# Lecture Notes: An Antibody Against 8-oxo-dGTP Diphosphatase

The target is 8-oxo-dGTP diphosphatase from Thermodesulfobacteriota, possibly a single domain of it: MRPTDWVPVVAAVVRRGDGRVLLAQRPSGAHAGLWEFPGGKVEPGETPEQALARELWEELGIGVEVGEVLATVEHRYPHIAIRMTAYACRLVEGEPRGLHGQAVAWASPVEMSRYPMPEADVPIARLVAAGAPSPP

The starting antibody is a heavy and a light variable domain, each numbered sequentially along its own chain: VH: EVKLQESGGGLVQPGGSLKLSCATSGFDISKYVMYWVRQTPEKRLEWVAYIRPLYNLKYYPDTVKGRFTISRDNAKNTLYLQMSRLKSEDTAMYYCARFDRKTSSLYWGQGTTVTVSS VL: DIVLTQSPSSLSASLGDTITITCHASQNIESYLSWYQQKPGNIPKLLIYKASNLHTGVPSRFSGSGSGTGFTLTISSLQPEDIATYYCQQDFDPNITFGGGTKLEIK

Backbone model:
């Protein structure tokens, strides 16, 4: 019964040629002020790739090509339990910009510890900081 | 040479349907955000649909959502706009347009006129 | 949707004048604004992109400025061929929007 409580969430690790990765800061809500790997919930009838491509377009105005899974993180917050799947993504269109008031940043692996993040994002940030994303 | 040529416009009664086509050449339509933009008789410009290169994602303003459908045939390098339940307010010149990322702007087709009148 | 408000809606000027047209965005759009010229019977023609960059082949008497919410198109040394309607357009949001247009007439 535990697996049916998890809300599927997708997150993007968008790596720039200099090794920096894209983060977005929430302007409001439960995690306001925290920096996260951009993404969102998977809607009914979507594949995870479709959801991620849609979320990045609608929130940051960028087109991405969704690659391989880098990590899956299960986390229980006080009012939601999420299963977040992080994907390697390639930026193919646009420059990131917060369409809904988000701040954006390109963070280096060294800088990751300076960005306050939701707890579910921390394991992904550690993977990125270690320089060991699995896919090309 | 990049070319965009619309066709399929004409006179139609309210409640009717039309399908517009945009034949393109000189680029791969599957790699671009493609728009339909209309210009009303009052000279206002407004988008009515766009389609993204990946994942077949399509977008519409509320004024046409449920009545208009954008699609493309990548093998024929052709963009379409299916219009249904047309209203007099839909009377306009309809342009297809390619979004040019380098200039962050539109490359316009020649337009086709749609007139919705009794 | 992001609303663009152009001012003035129409303008009458003499040959050789310098004129300005303004475009106000309902929210911060950074520099994601372009300017188009549309002569009667023609399709829109790109003049300025990303607020201040002159498009290839456009005379240097055209210039653009601004960022955030306020933008200006300037035409110096007004020529007879500049009779047209001018539109601003934002693409900060892919739900692109246009200003209402400014009709330029030469006295």
């Amino acid at each position: 019964m535990r697996p049916t409580d998890w809300v599927p969430v997708v997150a993007a690790v968008v790596r720039r040629g200099d090794g920096r990765v894209l983060l977005a800061q929430r302007p409001s809500g439960a995690h306001a002020g925290l920096w996260e790997f951009p993404g969102g919930k998977v809607e009914p009838g979507e594949t995870p790739e479709q959801a991620l491509a849609r979320e990045l377009w609608e929130e940051l105005g960028i087109g991405v090509e969704v690659g391989e899974v880098l990590a899956t993180v299960e986390h229980r917050y006080p009012h939601i339990a999420i299963r977040m799947t992080a994907y390697a993504c390639r930026l193919v269109e646009g420059e990131p910009r917060g369409l809904h008031g988000q701040a954006v940043a390109w963070a280096s692996p060294v800088e990751m510890s300076r960005y306050p993040m939701p707890e579910a994002d921390v394991p992904i940030a550690r993977l990125v900081a270690a320089g060991a994303p699995s896919p090309p | 040479e990049v070319k965009l040529q619309e066709s399929g416009g004409g006179l139609v009664q309210p409640g009717g349907s039309l399908k517009l086509s945009c034949a393109t050449s000189g680029f791969d339509i599957s790699k671009y955000v493609m728009y339909w933009v209309r210009q009303t008789p009052e000279k206002r410009l407004e988008w009515v649909a766009y389609i993204r290169p990946l994942y077949n994602l399509k977008y519409y303003p509320d004024t046409v959502k449920g009545r208009f459908t954008i699609s493309r045939d990548n093998a024929k390098n052709t963009l379409y706009l299916q219009m249904s339940r047309l209203k007099s307010e839909d009377t306009a010149m309809y342009y297809c347009a390619r979004f040019d990322r380098k200039t962050s702007s539109l490359y316009w087709g020649q337009g086709t006129t749609v007139t919705v009148s009794s | 949707d992001i609303v663009l408000t152009q001012s003035p809606s129409s303008l009458s000027a003499s040959l050789g004048d310098t004129i300005t047209i303004t475009c106000h965005a309902s929210q911060n759009i950074e520099s994601y604004l372009s300017w188009y010229q549309q002569k009667p019977g023609n399709i829109p023609k790109l003049l300025i992109y990303k607020a201040s960059n002159l498009h290839t082949g456009v005379p240097s008497r055209f210039s653009g400025s601004g960022s955030g919410t306020g933008f200006t198109l300037t035409i110096s040394s007004l020529q007879p061929e500049d009779i047209a309607t001018y539109y601003c357009q934002q693409d900060f949001d892919p739900n692109i929007t246009f200003g209402g247009g400014t009709k330029l007439e030469i006295k």

The structures and the rankings alike are computed: every effect is a structure prediction model's judgment of the interface, and none has been tested by experiment.

## 1. Heavy Y55N with light D91L

The first variant paired Y55N in the second heavy-chain loop, CDR-H2, with D91L in the third light-chain loop, CDR-L3. It was far inferior by the score, so the starting design remained the template.

In the template, heavy Tyr55 packed against the target's Glu49, Gln50 and Ala53 and hydrogen-bonded to the backbone of the target's Val66. Asn55 kept only faint contact with the first three and lost the hydrogen bond. Light Asp91 had used its own backbone to hydrogen-bond to the target's Arg97, and Leu91 scarcely reached that residue. Asparagine's smaller, non-aromatic side chain probably covered too little surface, but the pair did not show how much each substitution cost.

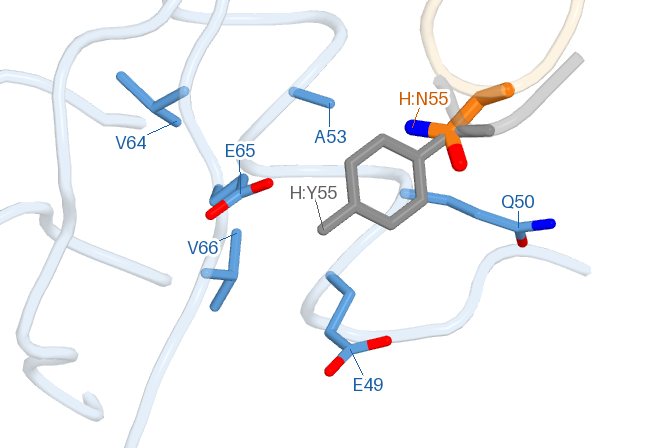
Heavy Y55N beside the target's Glu49, Gln50, Ala53, Val64, Glu65 and Val66, with the old side chain in gray, the new one in orange and the target's residues in blue. Here and below, any dashes link polar atoms that lie close in one sampled model; a bond that most other predictions lack is treated as absent in the text.

## 2. Light Y32E

This variant carried one substitution, Y32E, in CDR-L1. It ranked lower than the template, which was kept.

Light Tyr32 had hydrogen-bonded to the target's Glu95 and packed on its Arg97. Glu32 held no lasting contact with the target, and elsewhere heavy Arg101 lost its hydrogen bond to the backbone of the target's Val92. A likely reason is charge: the substitution set a second acid near the target's Glu95, where like charges repel, and any attraction to Arg97 evidently did not make up for it.

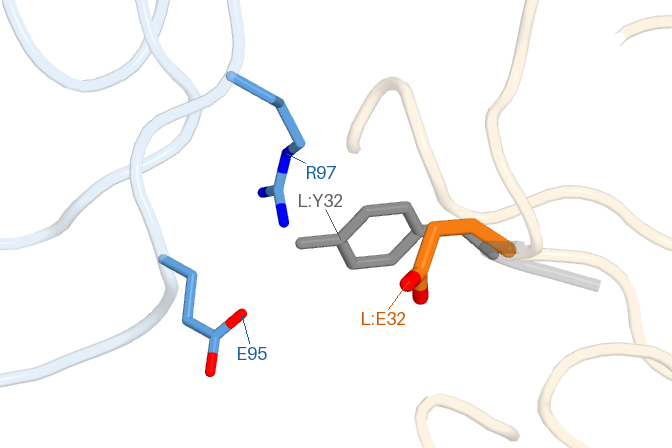
Light Y32E beside the target's Glu95 and Arg97.

## 3. Heavy L54R with light P94Y

Here L54R in CDR-H2 was combined with P94Y in CDR-L3. The pair was predicted to bind far more weakly, and the template stood.

Heavy Leu54 had packed on the target's Glu65, and light Pro94 on its Trp57. An arginine facing a glutamate can look attractive on paper, yet the model could not place either new side chain reliably. The contacts therefore do not explain the result, and neither substitution can be singled out.

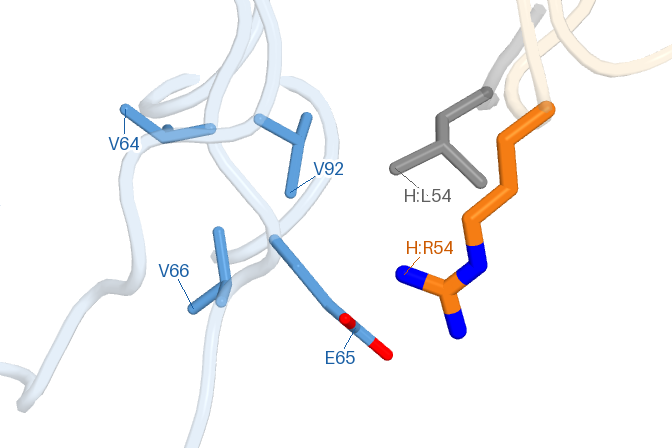
Heavy L54R, with the variant laid onto the earlier design's pose, near the target's Val64, Glu65, Val66 and Val92.

## 4. Heavy R101Y with light F92Y

R101Y changed the third heavy-chain loop, CDR-H3, while F92Y changed CDR-L3. Together they ranked far lower, and neither was carried forward.

Heavy Arg101 had hydrogen-bonded to the backbone of the target's Val92 and packed on its Glu93. Light Phe92 had packed on the target's Arg97 and Leu99, with its own backbone hydrogen-bonded to Arg97. The predicted placement of both replacements was too uncertain to interpret. Losing a positive charge beside the target's Glu93 may have hurt, but this variant alone could not separate that from the change at light 92.

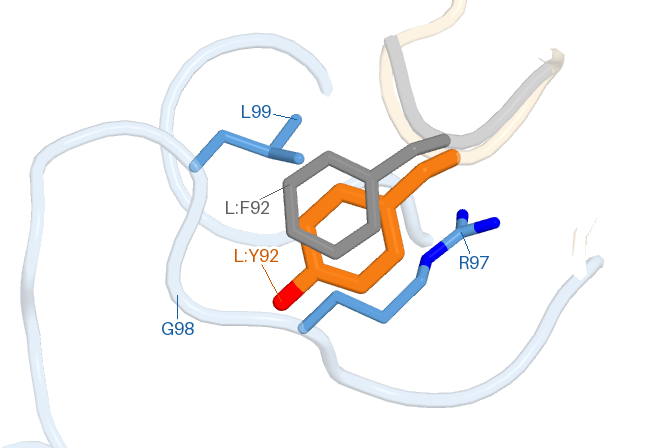
Light F92Y beside the target's Arg97, Gly98 and Leu99.

## 5. Heavy Y55L with light F92W

This variant returned to two positions already seen, with Y55L in CDR-H2 and F92W in CDR-L3. By the score it was far inferior, and the template did not change.

Leucine is greasy but neither aromatic nor able to hydrogen-bond through its side chain, so it could not have replaced heavy Tyr55's bond to the backbone of the target's Val66. That may have contributed. The model gave no dependable position for Leu55 or Trp92, however, so the shares of the two substitutions stayed unknown.

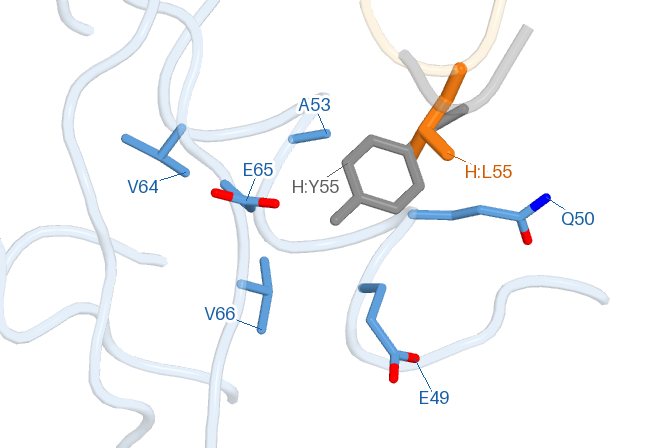
Heavy Y55L beside the target's Glu49, Gln50, Ala53, Val64, Glu65 and Val66.

## 6. Heavy V33R

A single substitution, V33R, was made in CDR-H1. The variant was superior by the score and became the new template, so Arg33 was carried forward.

Heavy Val33 had packed on the target's Trp57. Arg33 kept that packing and added a salt bridge with the target's Glu93. The gain plausibly came from pairing opposite charges without giving up the contact with the tryptophan. Because nothing else was changed, the improvement belongs to this substitution.

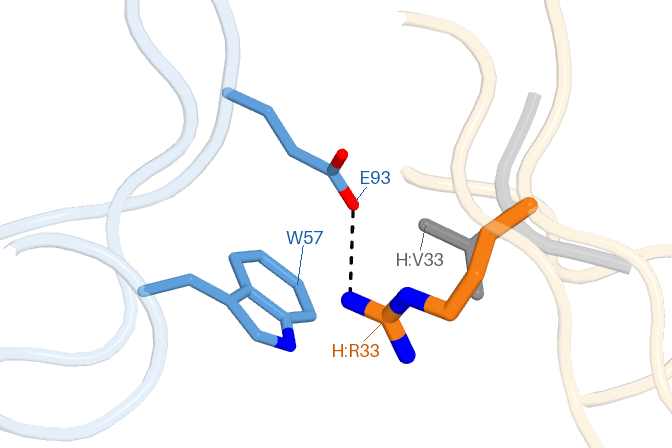
Heavy V33R beside the target's Trp57 and Glu93.

## 7. Light F92Y with light P94Q

Both substitutions, F92Y and P94Q, lay in CDR-L3. The pair was predicted to bind more tightly than the template, and both were kept alongside heavy Arg33.

Light Tyr92 preserved everything Phe92 had done: packing on the target's Arg97 and Leu99, and a hydrogen bond from its backbone to Arg97. Gln94 still packed on the target's Trp57, as Pro94 had. The listed gain was nearby, where light Tyr32 acquired a hydrogen bond to the target's Arg97. The two new side chains are more polar than the old ones, which may suit this charged edge of the target, but the credit cannot be divided. F92Y had also appeared in the poor fourth variant, so its company evidently mattered.

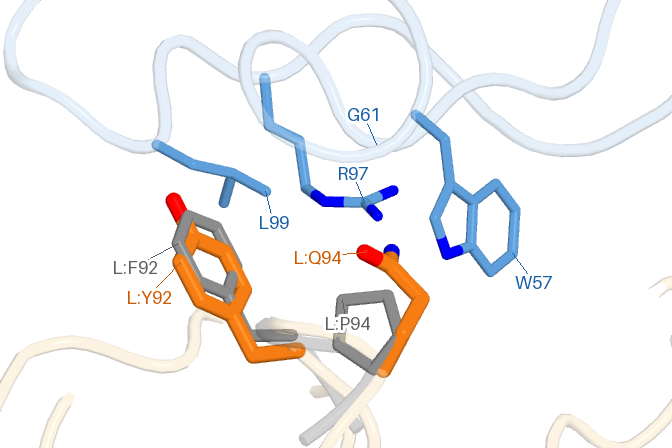
Light F92Y and P94Q beside the target's Trp57, Gly61, Arg97 and Leu99.

## 8. Heavy Y55F with heavy R101K

Two conservative substitutions were joined: Y55F in CDR-H2 and R101K in CDR-H3. The variant ranked lower, and the template was retained.

Phe55 still packed on the target's Glu49, Gln50 and Ala53, but it lost both the packing on Val66 and the hydrogen bond to that residue's backbone. Lys101 kept Arg101's hydrogen bond to the backbone of the target's Val92 and its packing on Glu93. Heavy Arg52, meanwhile, lost a salt bridge with Glu93 that the template had come to show. Phenylalanine lacks tyrosine's hydroxyl, which probably accounts for the missing hydrogen bond, though the ranking reflects both substitutions.

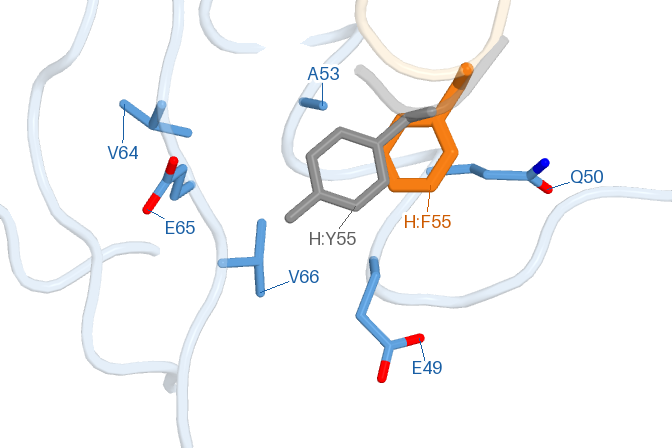
Heavy Y55F beside the target's Glu49, Gln50, Ala53, Val64, Glu65 and Val66.

## 9. Heavy Y50I with light Y92V

Y50I in CDR-H2 was tried with Y92V in CDR-L3. This variant was far inferior by the score, and the template remained.

Heavy Tyr50 had both packed on and hydrogen-bonded to the target's Trp57, while light Tyr92 had packed on Arg97 and Leu99. Each substitution exchanged an aromatic, polar side chain for a smaller, purely greasy one, a plausible source of the loss. Neither new residue was placed with confidence, so this remains a guess about the pair as a whole.

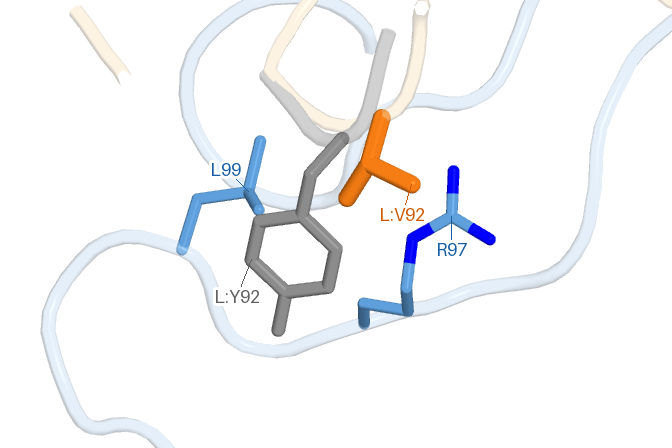
Light Y92V beside the target's Arg97 and Leu99.

## 10. Heavy Y55W

Only heavy position 55 changed here, through Y55W. The variant ranked far lower, and Tyr55 stayed in the template.

Trp55 was aromatic and still packed on the target's Glu49, Ala53 and Val66, but it no longer packed on Gln50. Its hydrogen bond went to the backbone of Val64 instead of Val66. Two neighbors suffered as well: heavy Leu54 stopped packing on Glu65, and heavy Arg101 lost its hydrogen bond to the backbone of Val92. Tryptophan's greater bulk probably disturbed the surrounding contacts.

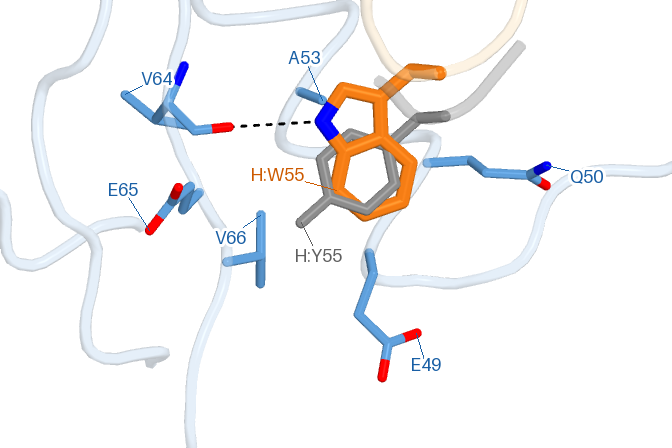
Heavy Y55W beside the target's Glu49, Gln50, Ala53, Val64, Glu65 and Val66.

## 11. Heavy Y55L with light D93T

Y55L came back in CDR-H2, this time beside D93T in CDR-L3. The pair was predicted to bind far more weakly, leaving the template in place.

Leu55 packed only on the target's Gln50. Heavy Arg52 lost its salt bridge with Glu93, and heavy Leu54 and Leu57 lost their packing on Glu65 and Ala53. Two new hydrogen bonds, from heavy Arg52 to the backbone of Ala53 and from light Gln94 to the backbone of Trp57, did not compensate. Light Asp93 had only grazed Leu99, and Thr93 made no lasting contact. Leucine's lack of an aromatic ring and a hydroxyl is the likelier problem, but the pairing leaves some doubt.

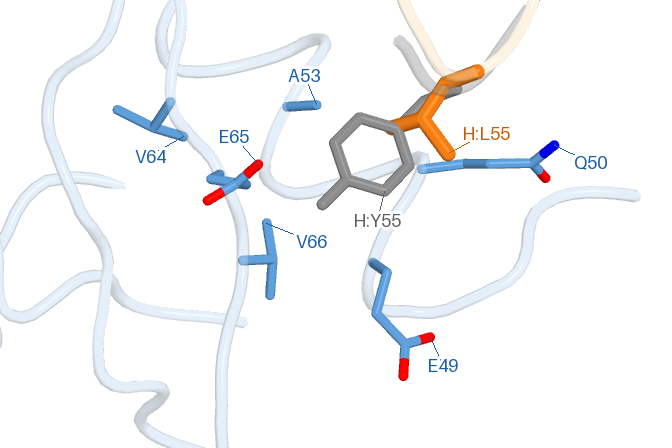
Heavy Y55L beside the target's Glu49, Gln50, Ala53, Val64, Glu65 and Val66.

## 12. Light E30R with light D93G

This variant combined E30R in CDR-L1 with D93G in CDR-L3. It ranked higher, so Arg30 and Gly93 joined the template.

Both residues touched the target only lightly, before and after. Arg30 brushed the target's Glu95, Pro96 and Arg97, and Gly93 brushed Arg97 and Leu99. The clearer gains were in their neighbors: light Tyr32 hydrogen-bonded to Glu95, and light Gln94 packed on Glu58. Replacing two acids may have eased repulsion from the target's nearby glutamates, but the two effects were not separated.

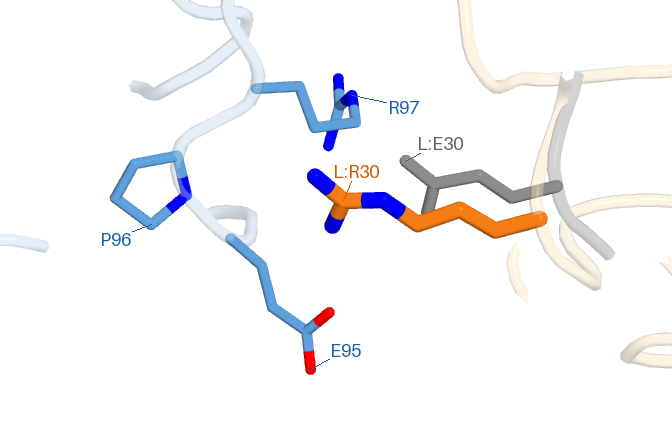
Light E30R beside the target's Glu95, Pro96 and Arg97.

## 13. Heavy R33I with light Y92F

R33I in CDR-H1 was paired with Y92F in CDR-L3, the latter restoring the starting residue. The variant was inferior by the score, and the template was unchanged.

Ile33 packed on the target's Trp57 and Glu93 but could not form Arg33's salt bridge with Glu93. Light Phe92 retained all of Tyr92's listed contacts. The lost charge pairing is the most visible explanation, and it agrees with the sixth variant, although a contribution from Y92F cannot be excluded.

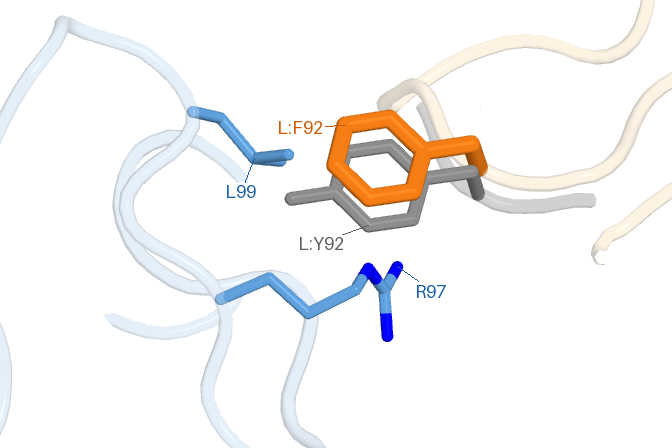
Light Y92F beside the target's Arg97 and Leu99.

## 14. Light G93Y

One substitution, G93Y, was made in CDR-L3. It ranked lower than the template, which kept Gly93.

Tyr93 packed on the target's Leu99, a firmer contact than glycine's light touch on Arg97 and Leu99. At the same time, light Gln94 lost its packing on Glu58. The large side chain may have crowded its neighbor, so that a contact gained at one position was paid for at the next.

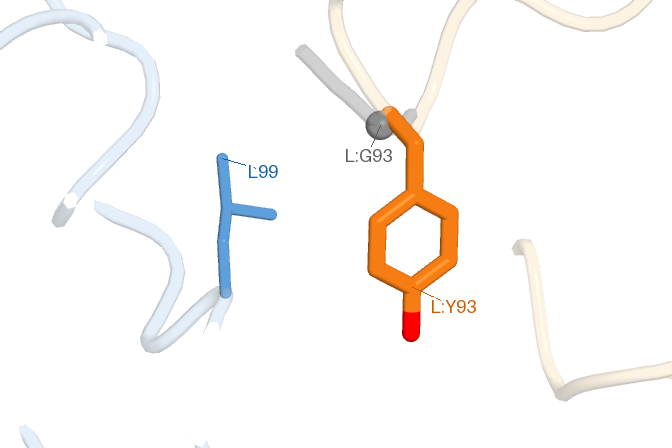
Light G93Y beside the target's Leu99.

## 15. Heavy Y55D

Heavy position 55 was changed alone once more, through Y55D. The variant was far inferior by the score, and Tyr55 was retained.

Asp55 packed only on the target's Ala53, losing the contacts with Glu49, Gln50 and Val66 as well as the hydrogen bond to Val66's backbone. Aspartate is small and negatively charged, a poor match, most likely, for a site that includes the target's Glu49.

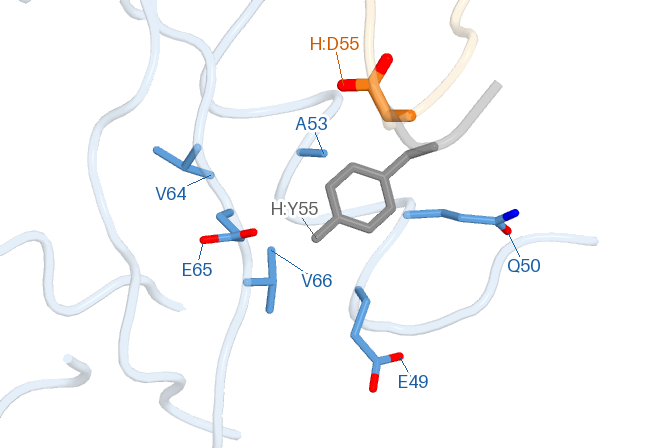
Heavy Y55D beside the target's Glu49, Gln50, Ala53, Val64, Glu65 and Val66.

## The Best Design

The best design was the template set by the twelfth variant. It carried heavy V33R and light E30R, F92Y, D93G and P94Q, and it ranked far higher than the starting antibody.

Its heavy and light variable domains: VH: EVKLQESGGGLVQPGGSLKLSCATSGFDISKYRMYWVRQTPEKRLEWVAYIRPLYNLKYYPDTVKGRFTISRDNAKNTLYLQMSRLKSEDTAMYYCARFDRKTSSLYWGQGTTVTVSS VL: DIVLTQSPSSLSASLGDTITITCHASQNIRSYLSWYQQKPGNIPKLLIYKASNLHTGVPSRFSGSGSGTGFTLTISSLQPEDIATYYCQQDYGQNITFGGGTKLEIK

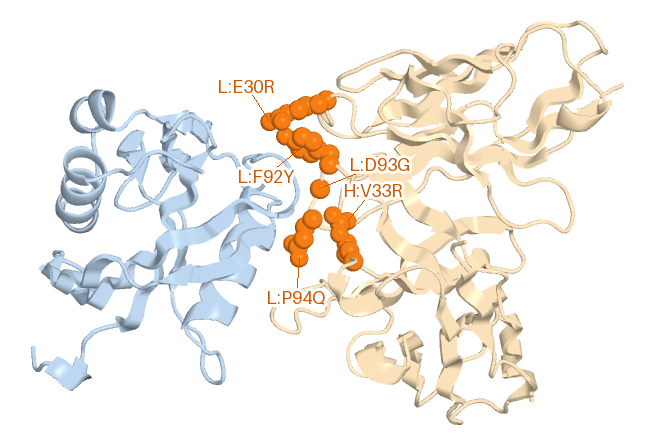
The whole final complex, with the target in pale blue, the binder in pale orange and the side chains that differ from the start as orange spheres.

## What This Target Wants from a Binder

The predictions favor a tyrosine at heavy 55 above all. Asparagine, leucine, phenylalanine, tryptophan and aspartate all ranked lower there, and the last two did so alone. Only tyrosine combined broad packing on Glu49, Gln50, Ala53 and Val66 with a hydrogen bond to Val66's backbone.

Near the target's Glu93, they favor positive charge. Arginine at heavy 33 helped by itself. Arginine at heavy 101 also seems worth keeping, though its replacements were tested only in pairs. Around Trp57, heavy Tyr50 looks valuable on the same uncertain footing.

On the light chain, the predictions favor tyrosine at 32, where glutamate alone did worse. An aromatic residue at 92 seems wise, with tyrosine the choice in the best design, but every test there was paired. Glutamine at 94 and arginine at 30 arrived in favorable pairs, so their separate worth is unknown. At 93, glycine outranked tyrosine directly.

What to avoid, by these predictions, is acid near the target's glutamates, greasy residues in place of hydrogen-bonding tyrosines, and added bulk where neighboring contacts are already settled.